Binding a HicA family toxin with an antibody Fv

The target is an addiction module toxin of the HicA family, from Cyanophyceae. The binder is an antibody Fv, made of a heavy and a light variable domain.

Target sequence: MPKLPRISGSEAVKALGRMGFYLDRQTGSHAVLKKPLVNESEEPCGEVVCVVPLHRELKTGTLAGVLKQAQVNPEEFISNL

Starting design: VH: QVQLQESGPGLVKPSETLSLTCTVSGFSFSGYFWHWVRQAPGKGLEWLGVIASSGNAYYNTPFTSRLTISVDTSKNQFSLKLSSVTAADTAVYYCARETYTYSPHWGQGTLVTVSS VL: EIVLTQSPDFQSVTPKEKVTITCRASQSDFVLLHWYQQKPDQSPKLLIKHDSTLESGIPSRFSGSGSGTDFTLTINSLEAEDAATYYCQQHFLHTSTFGQGTKLEIK

The site spans a helix carrying S10, V13, G17 and the positively charged K14 and R18, strands carrying Y22, L23, D24, Q26 and P36, and loops carrying E42, P44 and L54. Target residues have no prefix, while binder residues take H: for the heavy chain or L: for the light chain. Numbering runs sequentially along each chain and follows no antibody scheme.

All structures here are modeled, so read every effect on binding as a prediction, not a measurement. Each design is made from, and compared with, the best one so far, called the reference. At first, that is the starting design.

Design 1. Judged against the reference, D to Q at position L:51 confers greatly diminished predicted binding. In CDR-L2, L:D51 forms salt bridges with K14 and R18 on the target helix. Glutamine can form hydrogen bonds, but it is longer and has no negative charge to pair with these side chains. The variant cannot be placed reliably on the target, so the loss of charge pairing is a likely explanation, though only an inferred one. L:D51 stays.

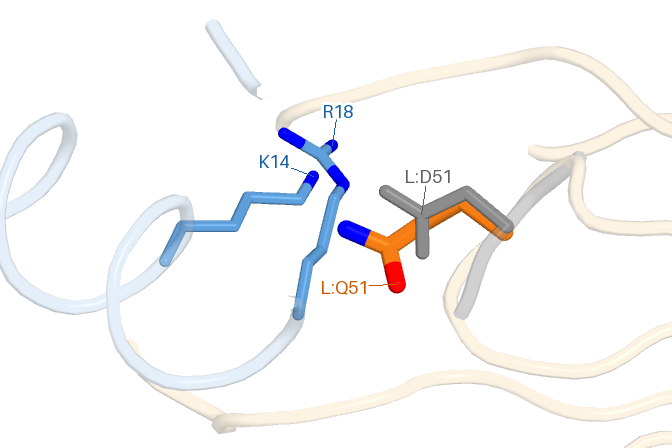
D to Q at L:51, overlaid on the reference pose near K14 and R18, with the old side chain gray, the new one orange and target residues blue. These views use one predicted model apiece and draw its polar contacts as dashes; the text goes by what most predictions agree on, which may be fewer bonds.

Design 2. Per the model, binding after S to T at position H:30 moves neither up nor down to any clear degree. This CDR-H1 serine rests against P44 in a target loop. Threonine keeps the hydroxyl and adds a methyl group, yet only grazes the proline. Since the contact loosens at no evident cost, it probably contributes little. The reference is unchanged.

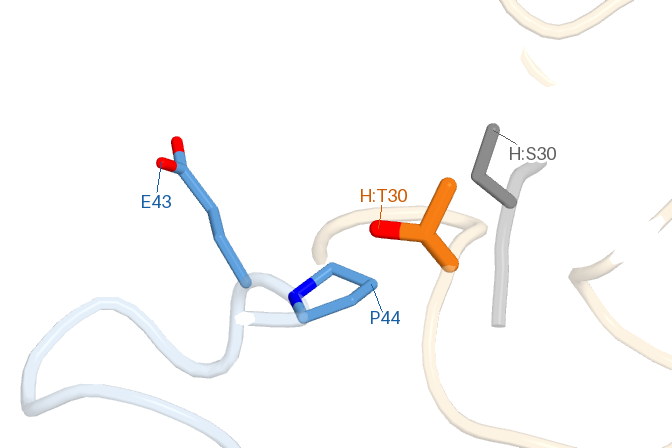
S to T at H:30, beside target E43 and P44.

Design 3. With F to D at position L:30 and L to I at position L:32, predicted binding is much weaker. Both positions lie in CDR-L1. L:F30 sits against a largely nonpolar patch formed by V13, L23, Q26 and L54, while L:L32 lies along the helix at K14, G17 and R18. The variant yields no dependable bound structure. Aspartate may be costly to pull out of water onto that patch, and isoleucine, which branches nearer the backbone, may fit the helix poorly. The two effects cannot be separated, and neither mutation is kept.

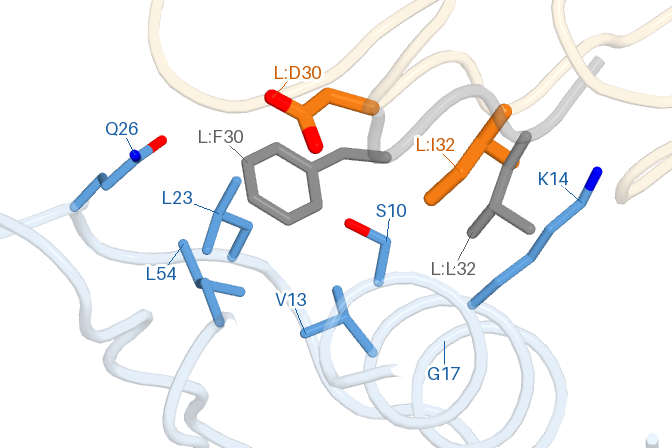
F to D at L:30 and L to I at L:32, overlaid on the reference pose near target V13, K14, G17, L23, Q26 and L54.

Design 4. Given S to M at position H:30, the variant is expected to roughly equal the reference in binding. Methionine offers a long, flexible, nonpolar side chain, but it merely brushes P44, where serine makes fuller contact. As with threonine, the added bulk seems to find nothing useful to rest on. Serine remains.

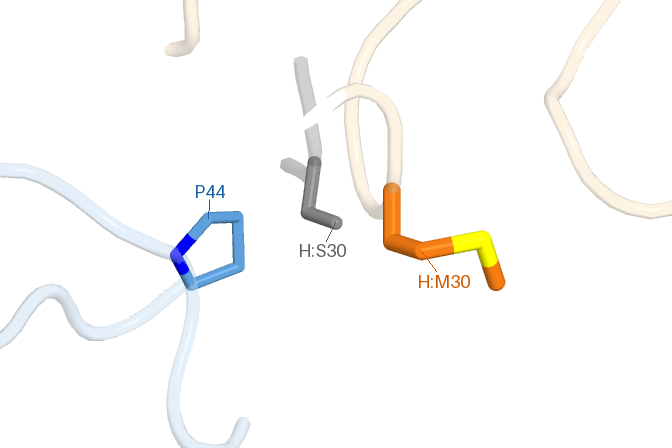
S to M at H:30, beside target P44.

Design 5. Compared with the reference, L to R at position L:93 confers essentially no change in predicted binding. The CDR-L3 leucine touches target L23, and so does the arginine. Arginine has a hydrocarbon stretch before its charged tip, which may stand in for leucine here. The mutation is tolerated but not carried forward.

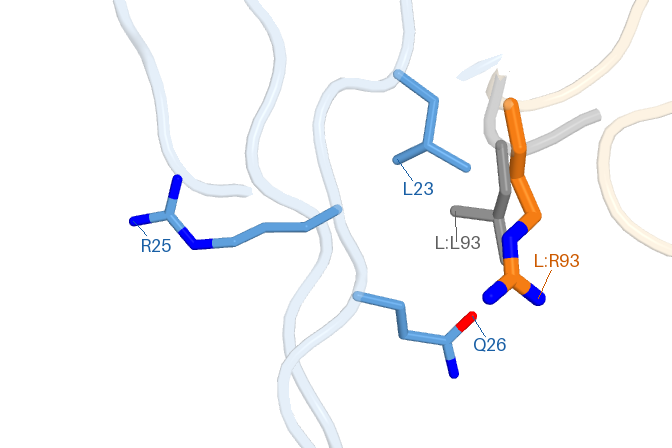
L to R at L:93, with target L23, R25 and Q26.

Design 6. After Y to A at position H:100, modeled binding stays about level with the reference. In CDR-H3, H:Y100 leans on P36, and the much smaller alanine still reaches it. Elsewhere, L:H94 loses its contact with Y22. This suggests that neither the tyrosine ring nor that histidine contact is essential in this setting. The reference keeps its tyrosine.

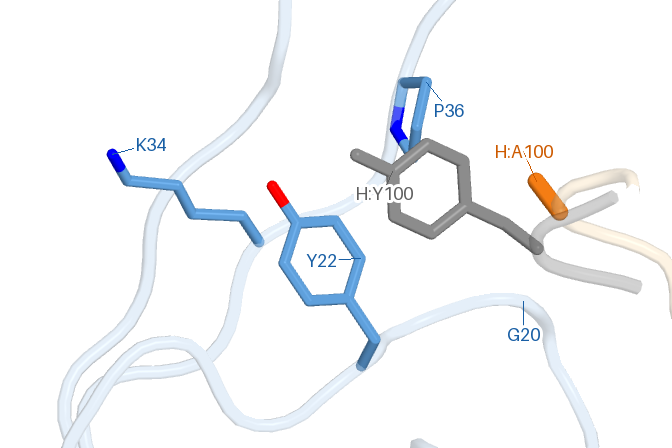
Y to A at H:100, with target G20, Y22, K34 and P36.

Design 7. Binding after D to N at position L:51 is predicted to be far weaker. The reference has salt bridges from this position to K14 and R18, whereas the variant has no trustworthy placement. Asparagine is nearly the size and shape of aspartate but is neutral, which makes it a cleaner test than glutamine. Together, the two amides point to the negative charge as the feature that matters. Aspartate is retained.

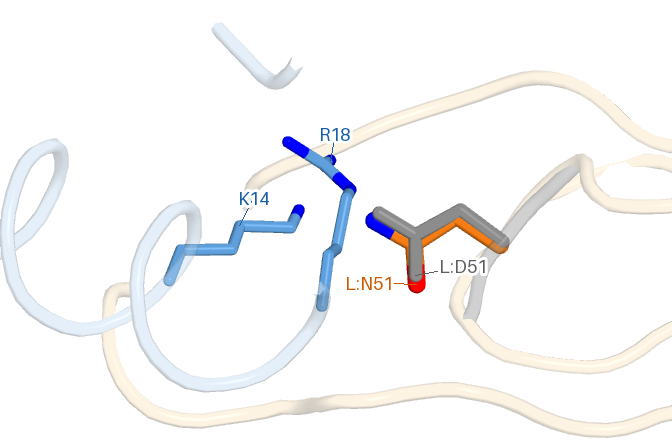
D to N at L:51, overlaid on the reference pose beside target K14 and R18.

Design 8. Given H to Q at position L:50, the variant is expected to fall short of the reference in binding. L:H50 lies against R18, next to the CDR-L2 salt bridges. A flat histidine ring may support the arginine better than a flexible glutamine can, but the variant's bound arrangement is too uncertain to confirm this. The mutation is dropped.

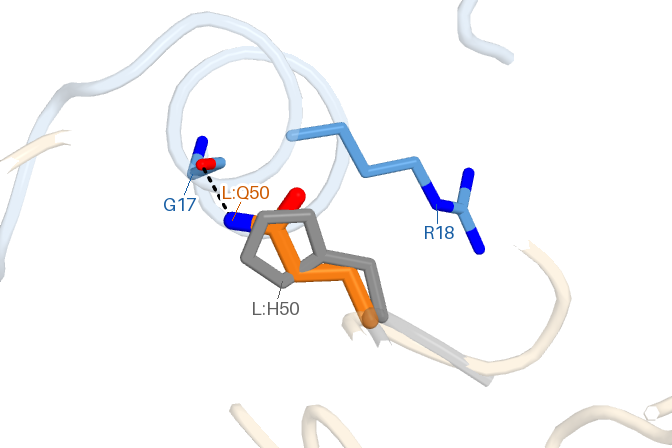
H to Q at L:50, with target G17 and R18.

Design 9. Set against the reference, H to Y at position L:94 confers no appreciable change in computed binding. This CDR-L3 histidine contacts Y22 and D24 and hydrogen-bonds to the D24 backbone. Tyrosine keeps only the Y22 contact, while H:Y100 shifts from P36 to K35. Either the D24 interactions are worth little or the larger ring and the shift make up for them; the contacts do not say which. Histidine stays.

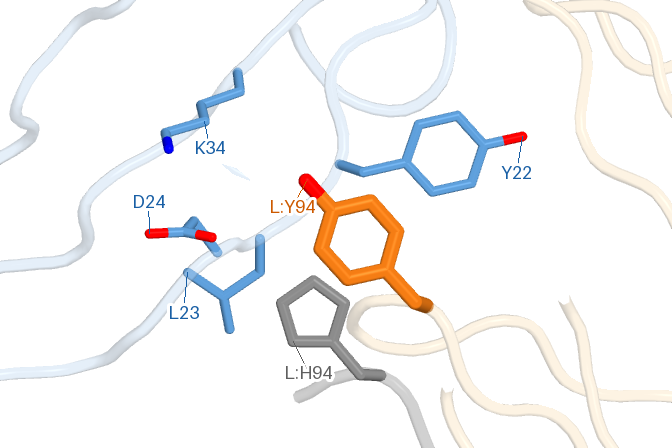
H to Y at L:94, with target Y22, L23, D24 and K34.

Design 10. After Y to F at position H:100 and L to A at position L:32, modeled binding moves sharply downward. In the reference, H:Y100 meets P36 and L:L32 covers K14, G17 and R18. The new contacts cannot be read with confidence. Phenylalanine removes only a hydroxyl, at a position that tolerates alanine, while shortening the leucine could leave a gap over the helix. Both designs that alter L:32 fare badly, but each carries a second mutation, so the cause is not isolated. The reference stands.

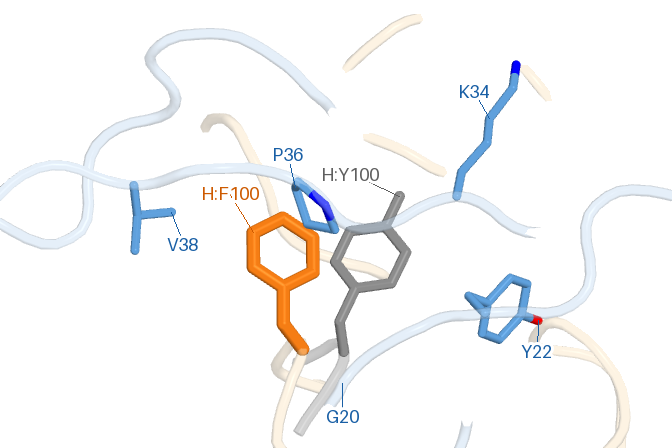
Y to F at H:100, overlaid on the reference pose near target G20, Y22, K34, P36 and V38.

Design 11. Binding after F to L at position L:30 is predicted to be much stronger. Phenylalanine contacts V13, L23, Q26 and L54. Leucine keeps V13 and L54, gives up the strand residues L23 and Q26, and picks up S10 on the helix. A smaller, branched side chain that is still nonpolar plausibly settles into this patch more comfortably than a rigid ring. A larger hydrophobic residue is thus not always the better fit. This design becomes the reference.

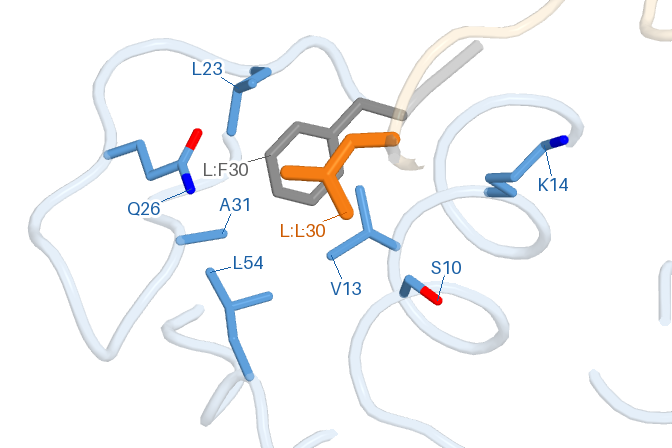
F to L at L:30, among target S10, V13, L23, Q26 and L54.

Design 12. Given G to I at position H:31 and T to Q at position H:101, the variant is expected to surpass the new reference in binding. In CDR-H1, glycine only skims E42 and P44, whereas isoleucine nestles against P36, V38 and P44, all nonpolar. In CDR-H3, threonine lightly touches R18, M19 and G20, and glutamine has only a glancing contact with G20. The added hydrophobic packing is a plausible explanation, but neither mutation is tested alone, so the gain belongs to the pair. Both join L:L30 in the reference.

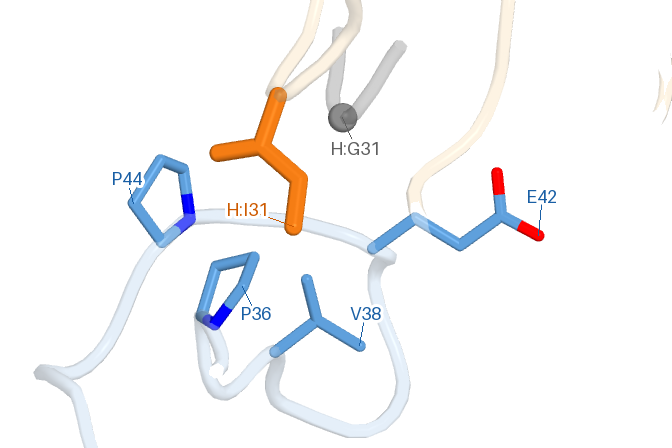
G to I at H:31, with target P36, V38, E42 and P44.

Design 13. Judged against this reference, D to E at position L:29 confers about the same predicted binding. The CDR-L1 aspartate hydrogen-bonds to S10. Glutamate keeps the charge but is one carbon longer, and it loses the bond, making only faint contact with S10 and K14. Water competes for surface hydrogen bonds, which may be why this one seems dispensable. Aspartate is kept.

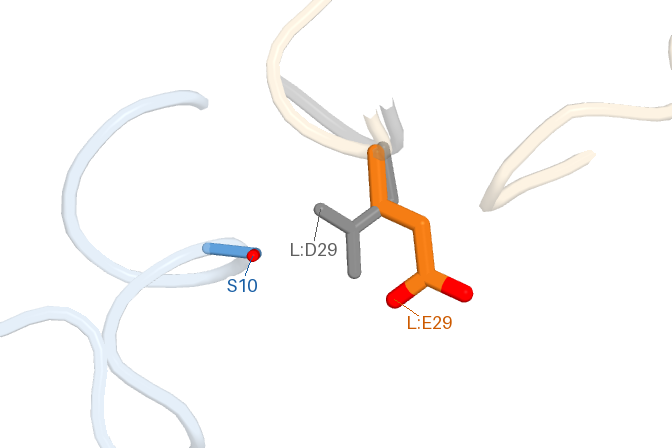
D to E at L:29, beside target S10.

Design 14. Per the model, binding after F to Y at position L:92 holds roughly steady. Either ring at this CDR-L3 position rests on target L23, and tyrosine adds a hydrogen bond to Q26. Polar groups must give up water to bond with each other, so the net gain may be close to nothing. The mutation is not adopted.

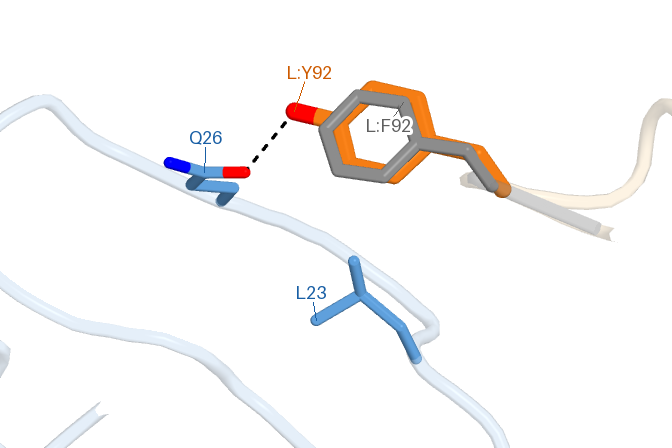
F to Y at L:92, with target L23 and Q26.

Design 15. Predicted binding after A to T at position H:57 is about the same. Neither residue at this CDR-H2 position makes a lasting contact with the target, which probably explains the lack of effect. Alanine remains.

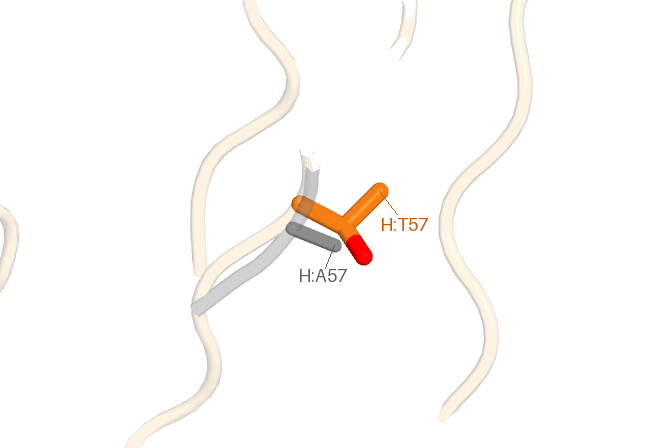
A to T at H:57, with no target residue close enough to be drawn.

The best overall is design 12, which carries F to L at L:30, G to I at H:31 and T to Q at H:101. It is predicted to bind far better than the starting design, and its interface is modeled with confidence.

Final design: VH: QVQLQESGPGLVKPSETLSLTCTVSGFSFSIYFWHWVRQAPGKGLEWLGVIASSGNAYYNTPFTSRLTISVDTSKNQFSLKLSSVTAADTAVYYCARETYQYSPHWGQGTLVTVSS VL: EIVLTQSPDFQSVTPKEKVTITCRASQSDLVLLHWYQQKPDQSPKLLIKHDSTLESGIPSRFSGSGSGTDFTLTINSLEAEDAATYYCQQHFLHTSTFGQGTKLEIK

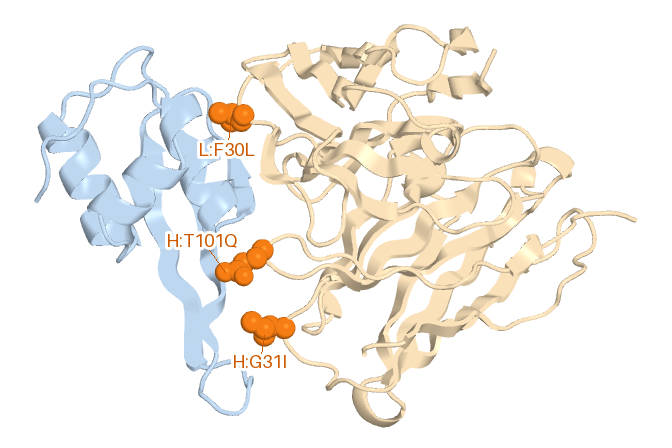
The final complex, with the target pale blue, the binder pale orange and the side chains that differ from the start shown as orange spheres.

On the target helix, the predictions favor a negative charge flanked by close packing. Keep aspartate at L:51 for K14 and R18, histidine at L:50 against R18, and probably leucine at L:32, although that position is only changed alongside others. At L:30, leucine is strongly preferred over phenylalanine and meets S10, V13 and L54. On the heavy chain, the predictions favor isoleucine at H:31, against P36, V38 and P44, together with glutamine at H:101. The contact of H:F33 with Y22 and the backbone hydrogen bond between L:V31 and K14 appear in both the starting and final designs but are untested.

Positions H:30, H:57, H:100, L:29, L:92, L:93 and L:94 accept the single mutations tried with little predicted effect, even when a hydrogen bond is gained or lost. The predictions argue against neutral amides at L:51, glutamine at L:50, aspartate at L:30 combined with isoleucine at L:32, and alanine at L:32 combined with phenylalanine at H:100. Overall, they favor a binder that preserves the charge pairing on the helix and covers the nonpolar patches with well-fitted aliphatic side chains.